# Substitutions in a nanobody designed against TerB

The target was TerB, with the sequence: MLGKLKQKLEGSMNRFKGKTDFLEAVCAAAALVAAADGEIEDAEIKATIQGISSNPVLAGAFPSRQIEQTLEQMFERTKGRAGRMGLYGEIDDIKDDPEMAETVYLTALDISESDGQIEPEEKAVLEKIAAKLGLNPANYDV

The starting nanobody, numbered sequentially rather than by an antibody scheme, was: DVQLQESGGGLVQAGGSLRLSCAASGSIFSLSMVGWWRQAPGKEREFVARIFFNGSIFLADSVKGRFTISIDSAENTLALQMNRLKPEDTAVYYCFAVRLSQYWGQGTQVTVSS

Predicted starting complex, target first:
């Protein structure tokens, strides 16, 4: 049963295969949310990347090595203000594709909910991601 | 536009079970999010459960362990299995979906008597 659902979900992600701008936007959003509450240690980064890389949105569309390499680059960029501005730029770049934009936002939301309640720092990042994507967070605020 | 229609509501005694279904006009797998909200008389609408397009499930704390949300791909329906029902679960239950906009069903009444 779960295997059939996973196959259907992965098949719906085929439209994103090879779309590097989508991969960059999703990985940028994931890194911003994961690093929202401050500095993240190198050992913690590796475990976090492995967890994010298994997300069906990413795994259904891109090879594992490409996902991990992109995430590594994005996490490094979270360490300074100029880097973080650039990450929001990667997210902004796909705002004119509404399905991509919605997928990016919901993937980031899913990541922040994975360990329970969303922390205030994560919520602030999610609101900024939604703003960059032209999305209304109230549509997804459950 | 997405059209949603709930079914399965009714009257049940405390401790009992009900299964709600929500039929969607298009493929459920084309939706970004599907789920259930509820509204008791005189109260604000309350989140119950949802499934993201990637299969991720989230339930409200008040129903965790008692309610199960699932998709029946063969019937193209969203389901809410409600077990160990309490009088506090009495509400109109709404199916909702998101695809760039929110879409809501008309609601189905669930009444849990003592």

All structures and binding effects here are model predictions, and experiments might show otherwise.

1. In the presence of Ser32Pro and Asn54Trp, predicted binding was greatly enhanced. In CDR2, Trp54 kept asparagine's hydrogen bond to target Asp110 and also lay against Pro56, Val57, Leu106 and Thr107. In CDR1, Pro32 gave up a hydrogen bond to target Glu102. Covering a largely nonpolar patch with the indole plausibly explained the gain, although the substitutions were not separated. Both entered the baseline, the best design so far.

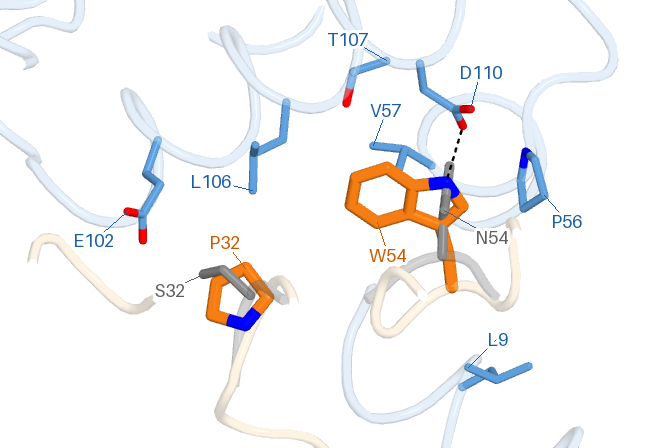
Asn54Trp and Ser32Pro near target Pro56, Val57, Glu102, Leu106 and Asp110, with old side chains gray, new ones orange and target residues blue. In every panel, a dashed line is a polar contact in that particular model; the text counts only contacts that most of the models share.

2. The Phe52Glu/Ser101His variant's predicted affinity sank below the baseline. Phe52 had rested against target Leu106 and Asp110, whereas glutamate lost that packing and brought a like charge near Asp110, a likely source of repulsion. CDR3 position 101 only grazed target Asn139 with either side chain.

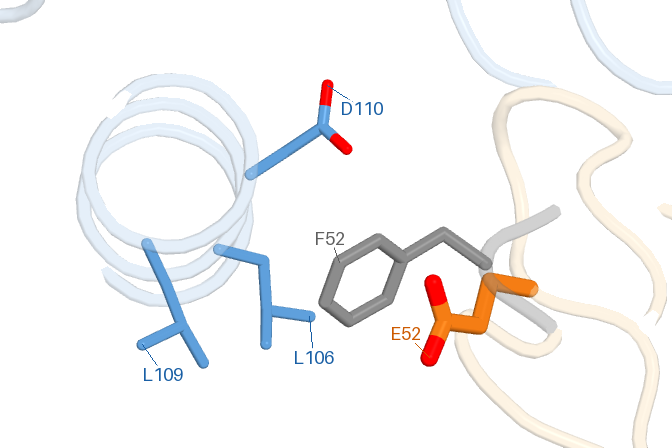
Phe52Glu beside target Leu106, Leu109 and Asp110.

3. Against the target, the Pro32Asn/Trp54Ser/Arg99Ser variant was predicted to perform far worse than the baseline. The binder shifted, and Ser54 retained the hydrogen bond to target Asp110 but none of tryptophan's packing. Asn32 bonded to target Glu102, while position 99 remained peripheral. Hydrogen bonds apparently could not replace the lost nonpolar contact.

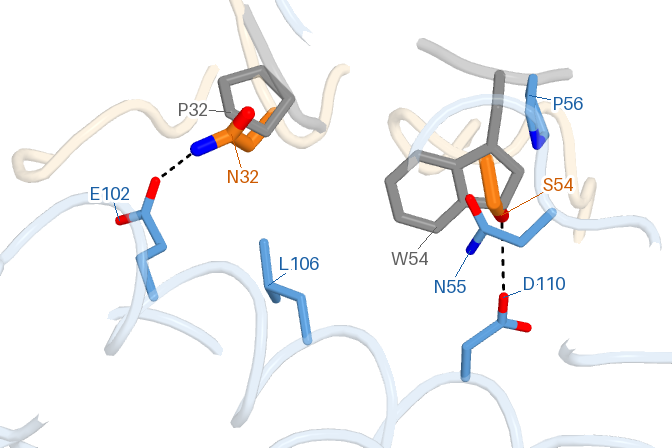
Trp54Ser and Pro32Asn near target Pro56, Glu102, Leu106 and Asp110, with the old binder laid onto the new pose.

4. Following Arg50Thr, Phe53Arg and Leu100Phe, the modelled complex was far less stable. The substitutions removed a salt bridge to target Glu113, an aromatic ring against Ser12 and Met13, and a leucine against Pro98 and Glu102. The variant could not be placed reliably on the target, so its contacts and the cause of the loss remained uncertain.

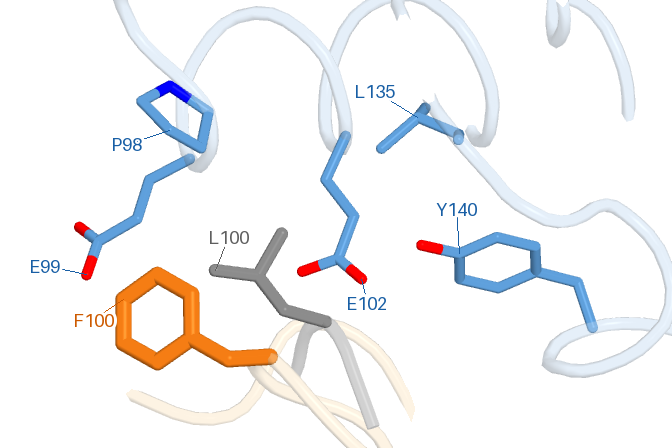
Leu100Phe near target Pro98, Glu102 and Tyr140, with the variant laid onto the earlier design's pose.

5. Phe29Asp in the binder was expected to leave affinity about intact. The CDR1 phenylalanine had covered Leu5, Lys8 and Leu9 on the target's N-terminal helix, whereas aspartate found no lasting partner. That packing therefore seemed dispensable. The baseline was unchanged.

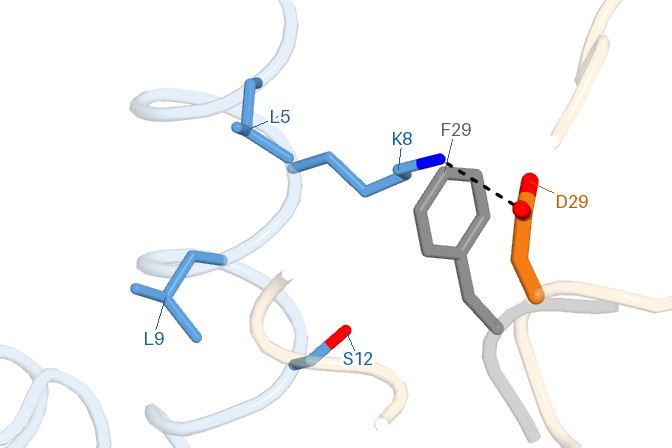
Phe29Asp beside target Leu5, Lys8, Leu9 and Ser12.

6. With Leu100Lys and Gln102Asn, predicted binding was greatly diminished. Lys100 preserved the backbone hydrogen bonds to target Glu102 and Asn139 but lost leucine's packing against Pro98 and Glu102. The shorter Asn102 still touched target Asn139 but no longer bonded to its backbone. Either CDR3 loss could have been responsible.

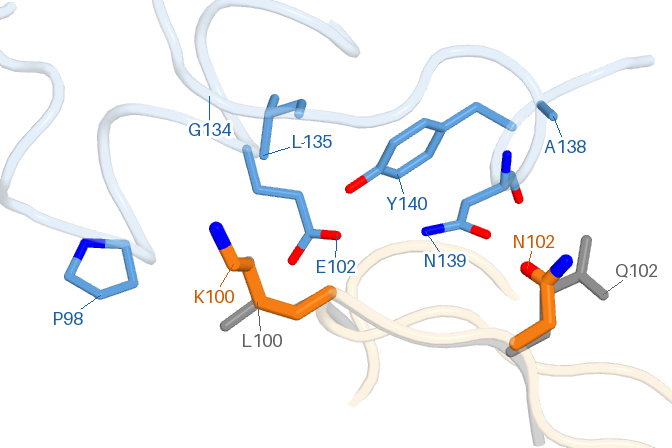
Leu100Lys and Gln102Asn near target Pro98, Glu102, Asn139 and Tyr140.

7. The Trp54Phe/Val98Gln/Arg99Asn variant's computed affinity fell far below the baseline. In an altered pose, Phe54 lay against target Val26, Ile52, Asn55, Leu58 and Thr107, without the Asp110 hydrogen bond, which its ring cannot donate. Gln98 kept contact with target Tyr140 and bonded to Glu102, and Asn99 stayed marginal. Binder Phe53 left target Ser12 and Met13. The rearrangement obscured each substitution's share.

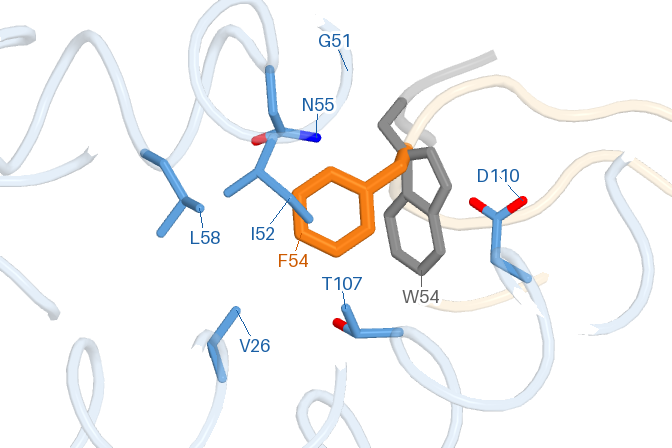
Trp54Phe near target Val26, Ile52, Asn55, Leu58 and Asp110, with the old binder laid onto the new pose.

8. The Phe52Leu/Ser56Tyr/Phe58Ser variant performed worse than the baseline in the predictions. Leu52 lost contact with target Leu106, and Ser58 only brushed Glu113. Tyr56 leaned on target Asp110 in place of serine's hydrogen bond, and binder Trp54 also lost its bond to that carboxylate. Depriving Asp110 of these donors may have been the cost.

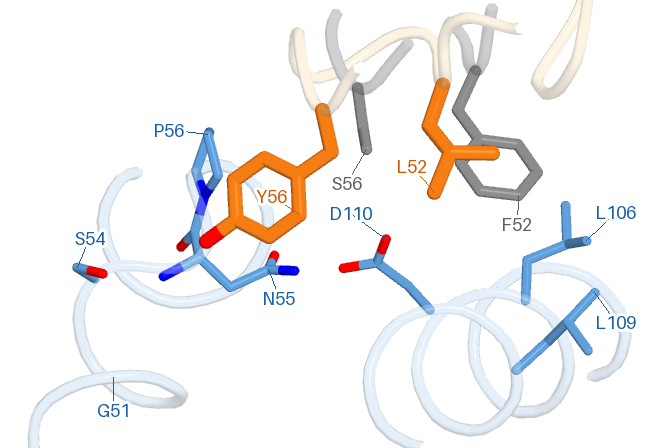
Phe52Leu and Ser56Tyr near target Pro56, Leu106, Leu109 and Asp110.

9. After Ser56Asp, the predicted complex was less stable. A hydroxyl that had hydrogen-bonded to target Asp110 became a carboxylate pressed against it. As no other contact changed, the lost bond and charge repulsion were the likely causes.

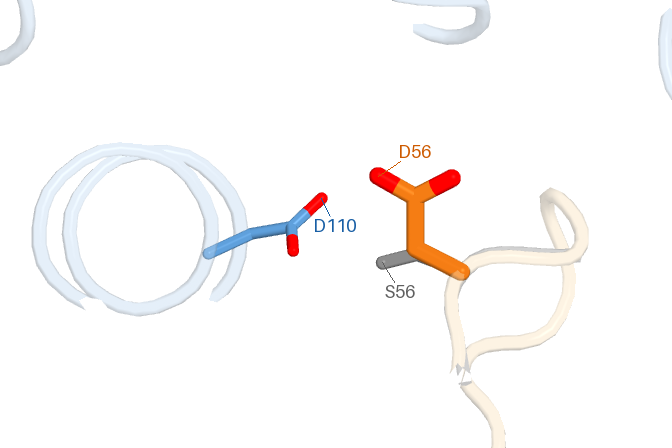
Ser56Asp beside target Asp110.

10. Phe29Asp together with Trp54Gly was expected to lower affinity. Asp29 now formed a salt bridge with target Lys8, but Gly54 merely grazed Pro56, leaving the indole's packing and hydrogen bond unreplaced. Since Phe29Asp alone had been neutral, the loss pointed to removal of the tryptophan.

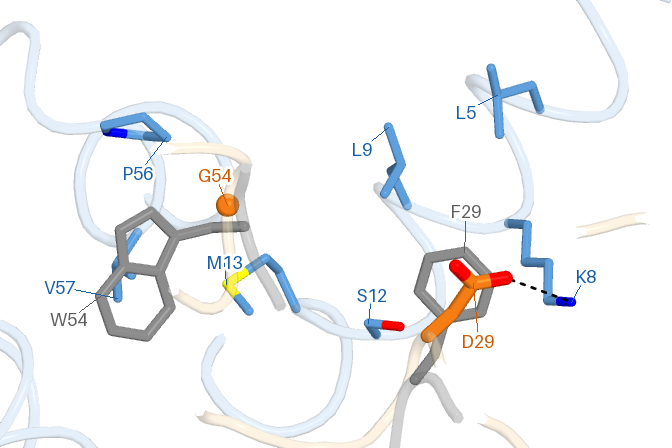
Trp54Gly and Phe29Asp near target Leu5, Lys8, Pro56 and Val57.

11. In the presence of Pro32Phe, Phe53Val and Trp54Tyr, modelled binding was much weaker. Phe32 settled against target Glu102, Thr103 and Leu106, but Val53 lost Ser12 and Met13. Tyr54 met target Met13, Pro56 and Val57 while leaving Leu106, Thr107 and Asp110. The added CDR1 bulk apparently did not offset the smaller CDR2 side chains.

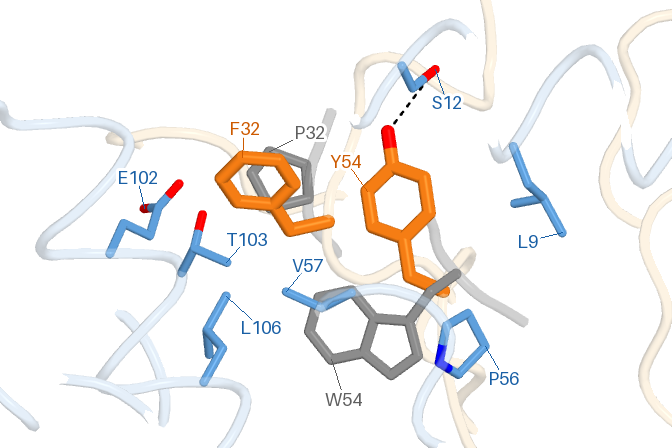
Trp54Tyr and Pro32Phe near target Pro56, Val57, Glu102, Thr103 and Leu106.

12. The Phe53Tyr/Leu100Val/Ser101Pro variant's expected affinity dropped far below the baseline. Tyr53 kept target Ser12 but lost Met13. The shorter Val100 no longer reached target Pro98, and its backbone bond to Asn139 disappeared. Pro101 made no lasting contact and, being rigid, may have distorted CDR3, though no substitution was isolated.

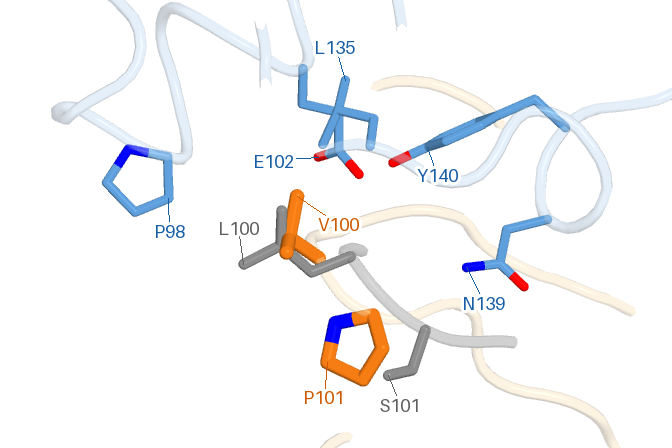
Leu100Val and Ser101Pro near target Pro98, Glu102, Asn139 and Tyr140.

13. Against the target, the Phe58Lys variant was predicted to perform better than the baseline. Phenylalanine at this CDR2 position had no consistent partner, whereas lysine formed a salt bridge with target Glu113 and a hydrogen bond to the backbone of the terminal Val142. A long, positive side chain seemed to suit this acidic edge, and Lys58 joined the baseline.

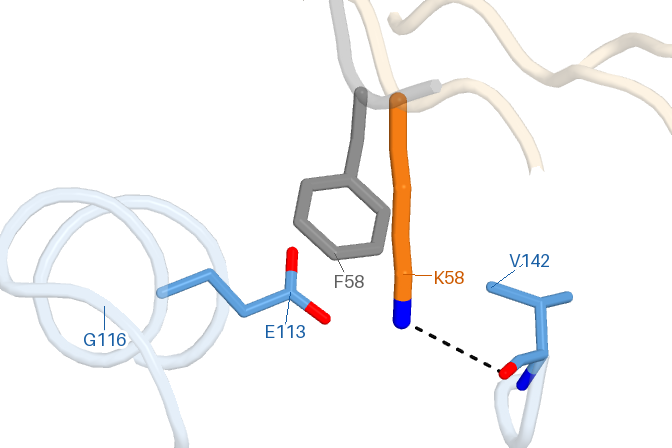
Phe58Lys near target Glu113, Gly116 and Val142.

14. Following Phe52Leu, the computed complex was about equally stable. Leucine kept contact with target Asp110 but not Leu106, so the aromatic ring appeared nonessential. This suggested that the loss in variant 8 arose at position 56 or 58, although the baseline had since changed. Phe52 was retained.

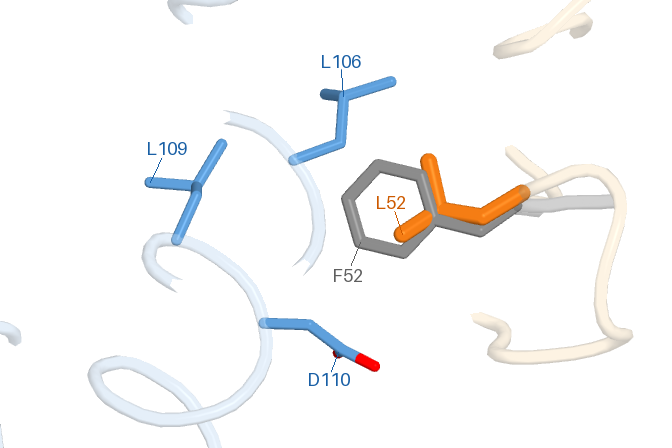
Phe52Leu beside target Leu106, Leu109 and Asp110.

15. Phe29Asp, Pro32Ser and Gln102Arg in the binder were expected to raise affinity. Ser32 restored the hydrogen bond to target Glu102, and Arg102 bonded to the backbone of Asp141 as well as Asn139. Asp29 gave up packing against target Lys8 and only skimmed that helix. The pose moved, bringing binder Ala24 against target Met1 and Lys4, and the Gly26 backbone into a hydrogen bond with Lys4. The gain could not be assigned to one substitution, and all three were carried forward.

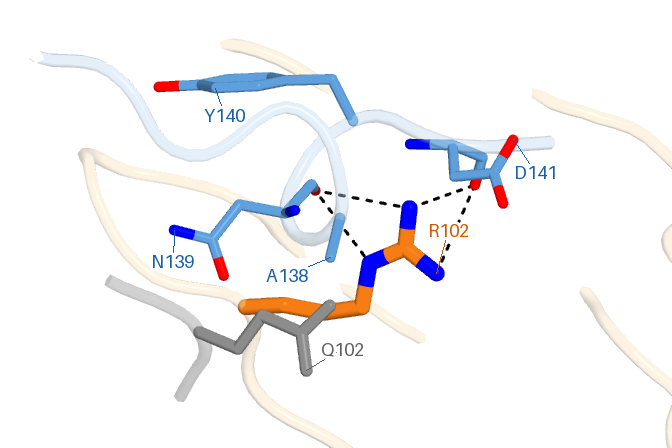
Gln102Arg near target Ala138, Asn139, Tyr140 and Asp141.

16. With Leu100Gln and Ser101Gly, predicted binding was diminished. Gln100 lost leucine's packing against target Pro98 and Glu102 and the backbone bonds to Glu102 and Asn139, while position 101 remained marginal. Binder Ala24 and Gly26 also lost their hold on the target's N-terminus. A polar side chain at 100, a more flexible loop, or both may have loosened the fit.

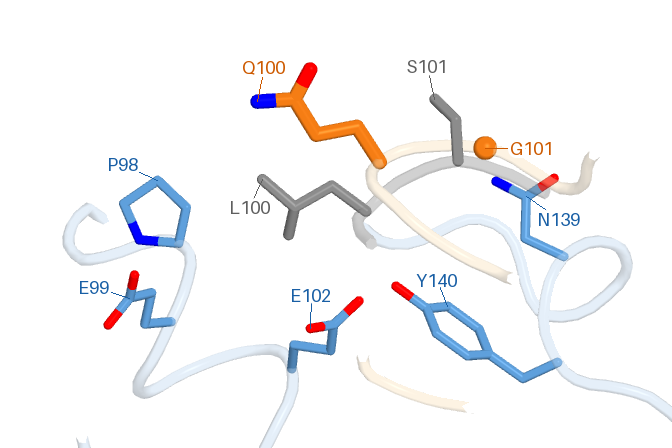
Leu100Gln and Ser101Gly near target Pro98, Glu102, Asn139 and Tyr140.

The best design overall was variant 15, carrying Phe29Asp, Asn54Trp, Phe58Lys and Gln102Arg, with position 32 returned to serine. Its interface was modelled with confidence, and its predicted binding far exceeded that of the starting nanobody.

Its sequence was: DVQLQESGGGLVQAGGSLRLSCAASGSIDSLSMVGWWRQAPGKEREFVARIFFWGSIKLADSVKGRFTISIDSAENTLALQMNRLKPEDTAVYYCFAVRLSRYWGQGTQVTVSS

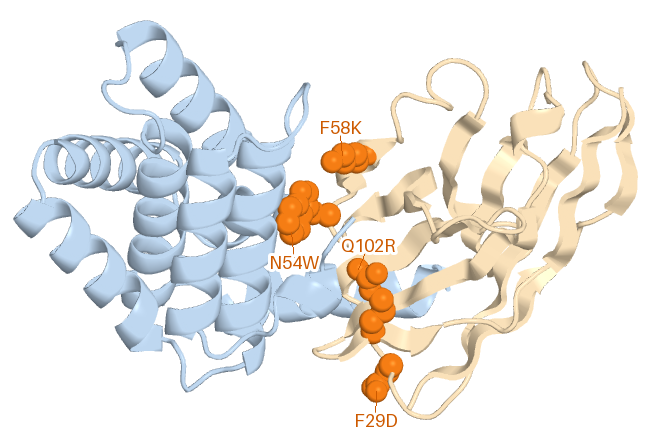
The final complex, with the target pale blue, the binder pale orange and side chains that differ from the start as orange spheres.

The predictions favored a binder that paired nonpolar packing with donors and positive charge for TerB's acidic residues. In CDR2, they favored tryptophan at 54, spanning target Pro56, Val57, Leu106 and Thr107 while bonding to Asp110, and a small donor, serine, at 56. Arg50 and Lys58 complemented target Glu113. Position 52 accepted phenylalanine or leucine, while Phe53 lay against the target's N-terminal helix and was never replaced without a predicted loss, though always alongside other substitutions.

In CDR3, the predictions favored leucine at 100, against target Pro98 and Glu102, and a long donor at 102 that reached the backbone around Asn139. In CDR1, Ser32 bonded to target Glu102, and position 29 did not need its ring. The predictions disfavored acidic side chains near target Asp110, as well as every variant that shrank Trp54 or replaced Leu100.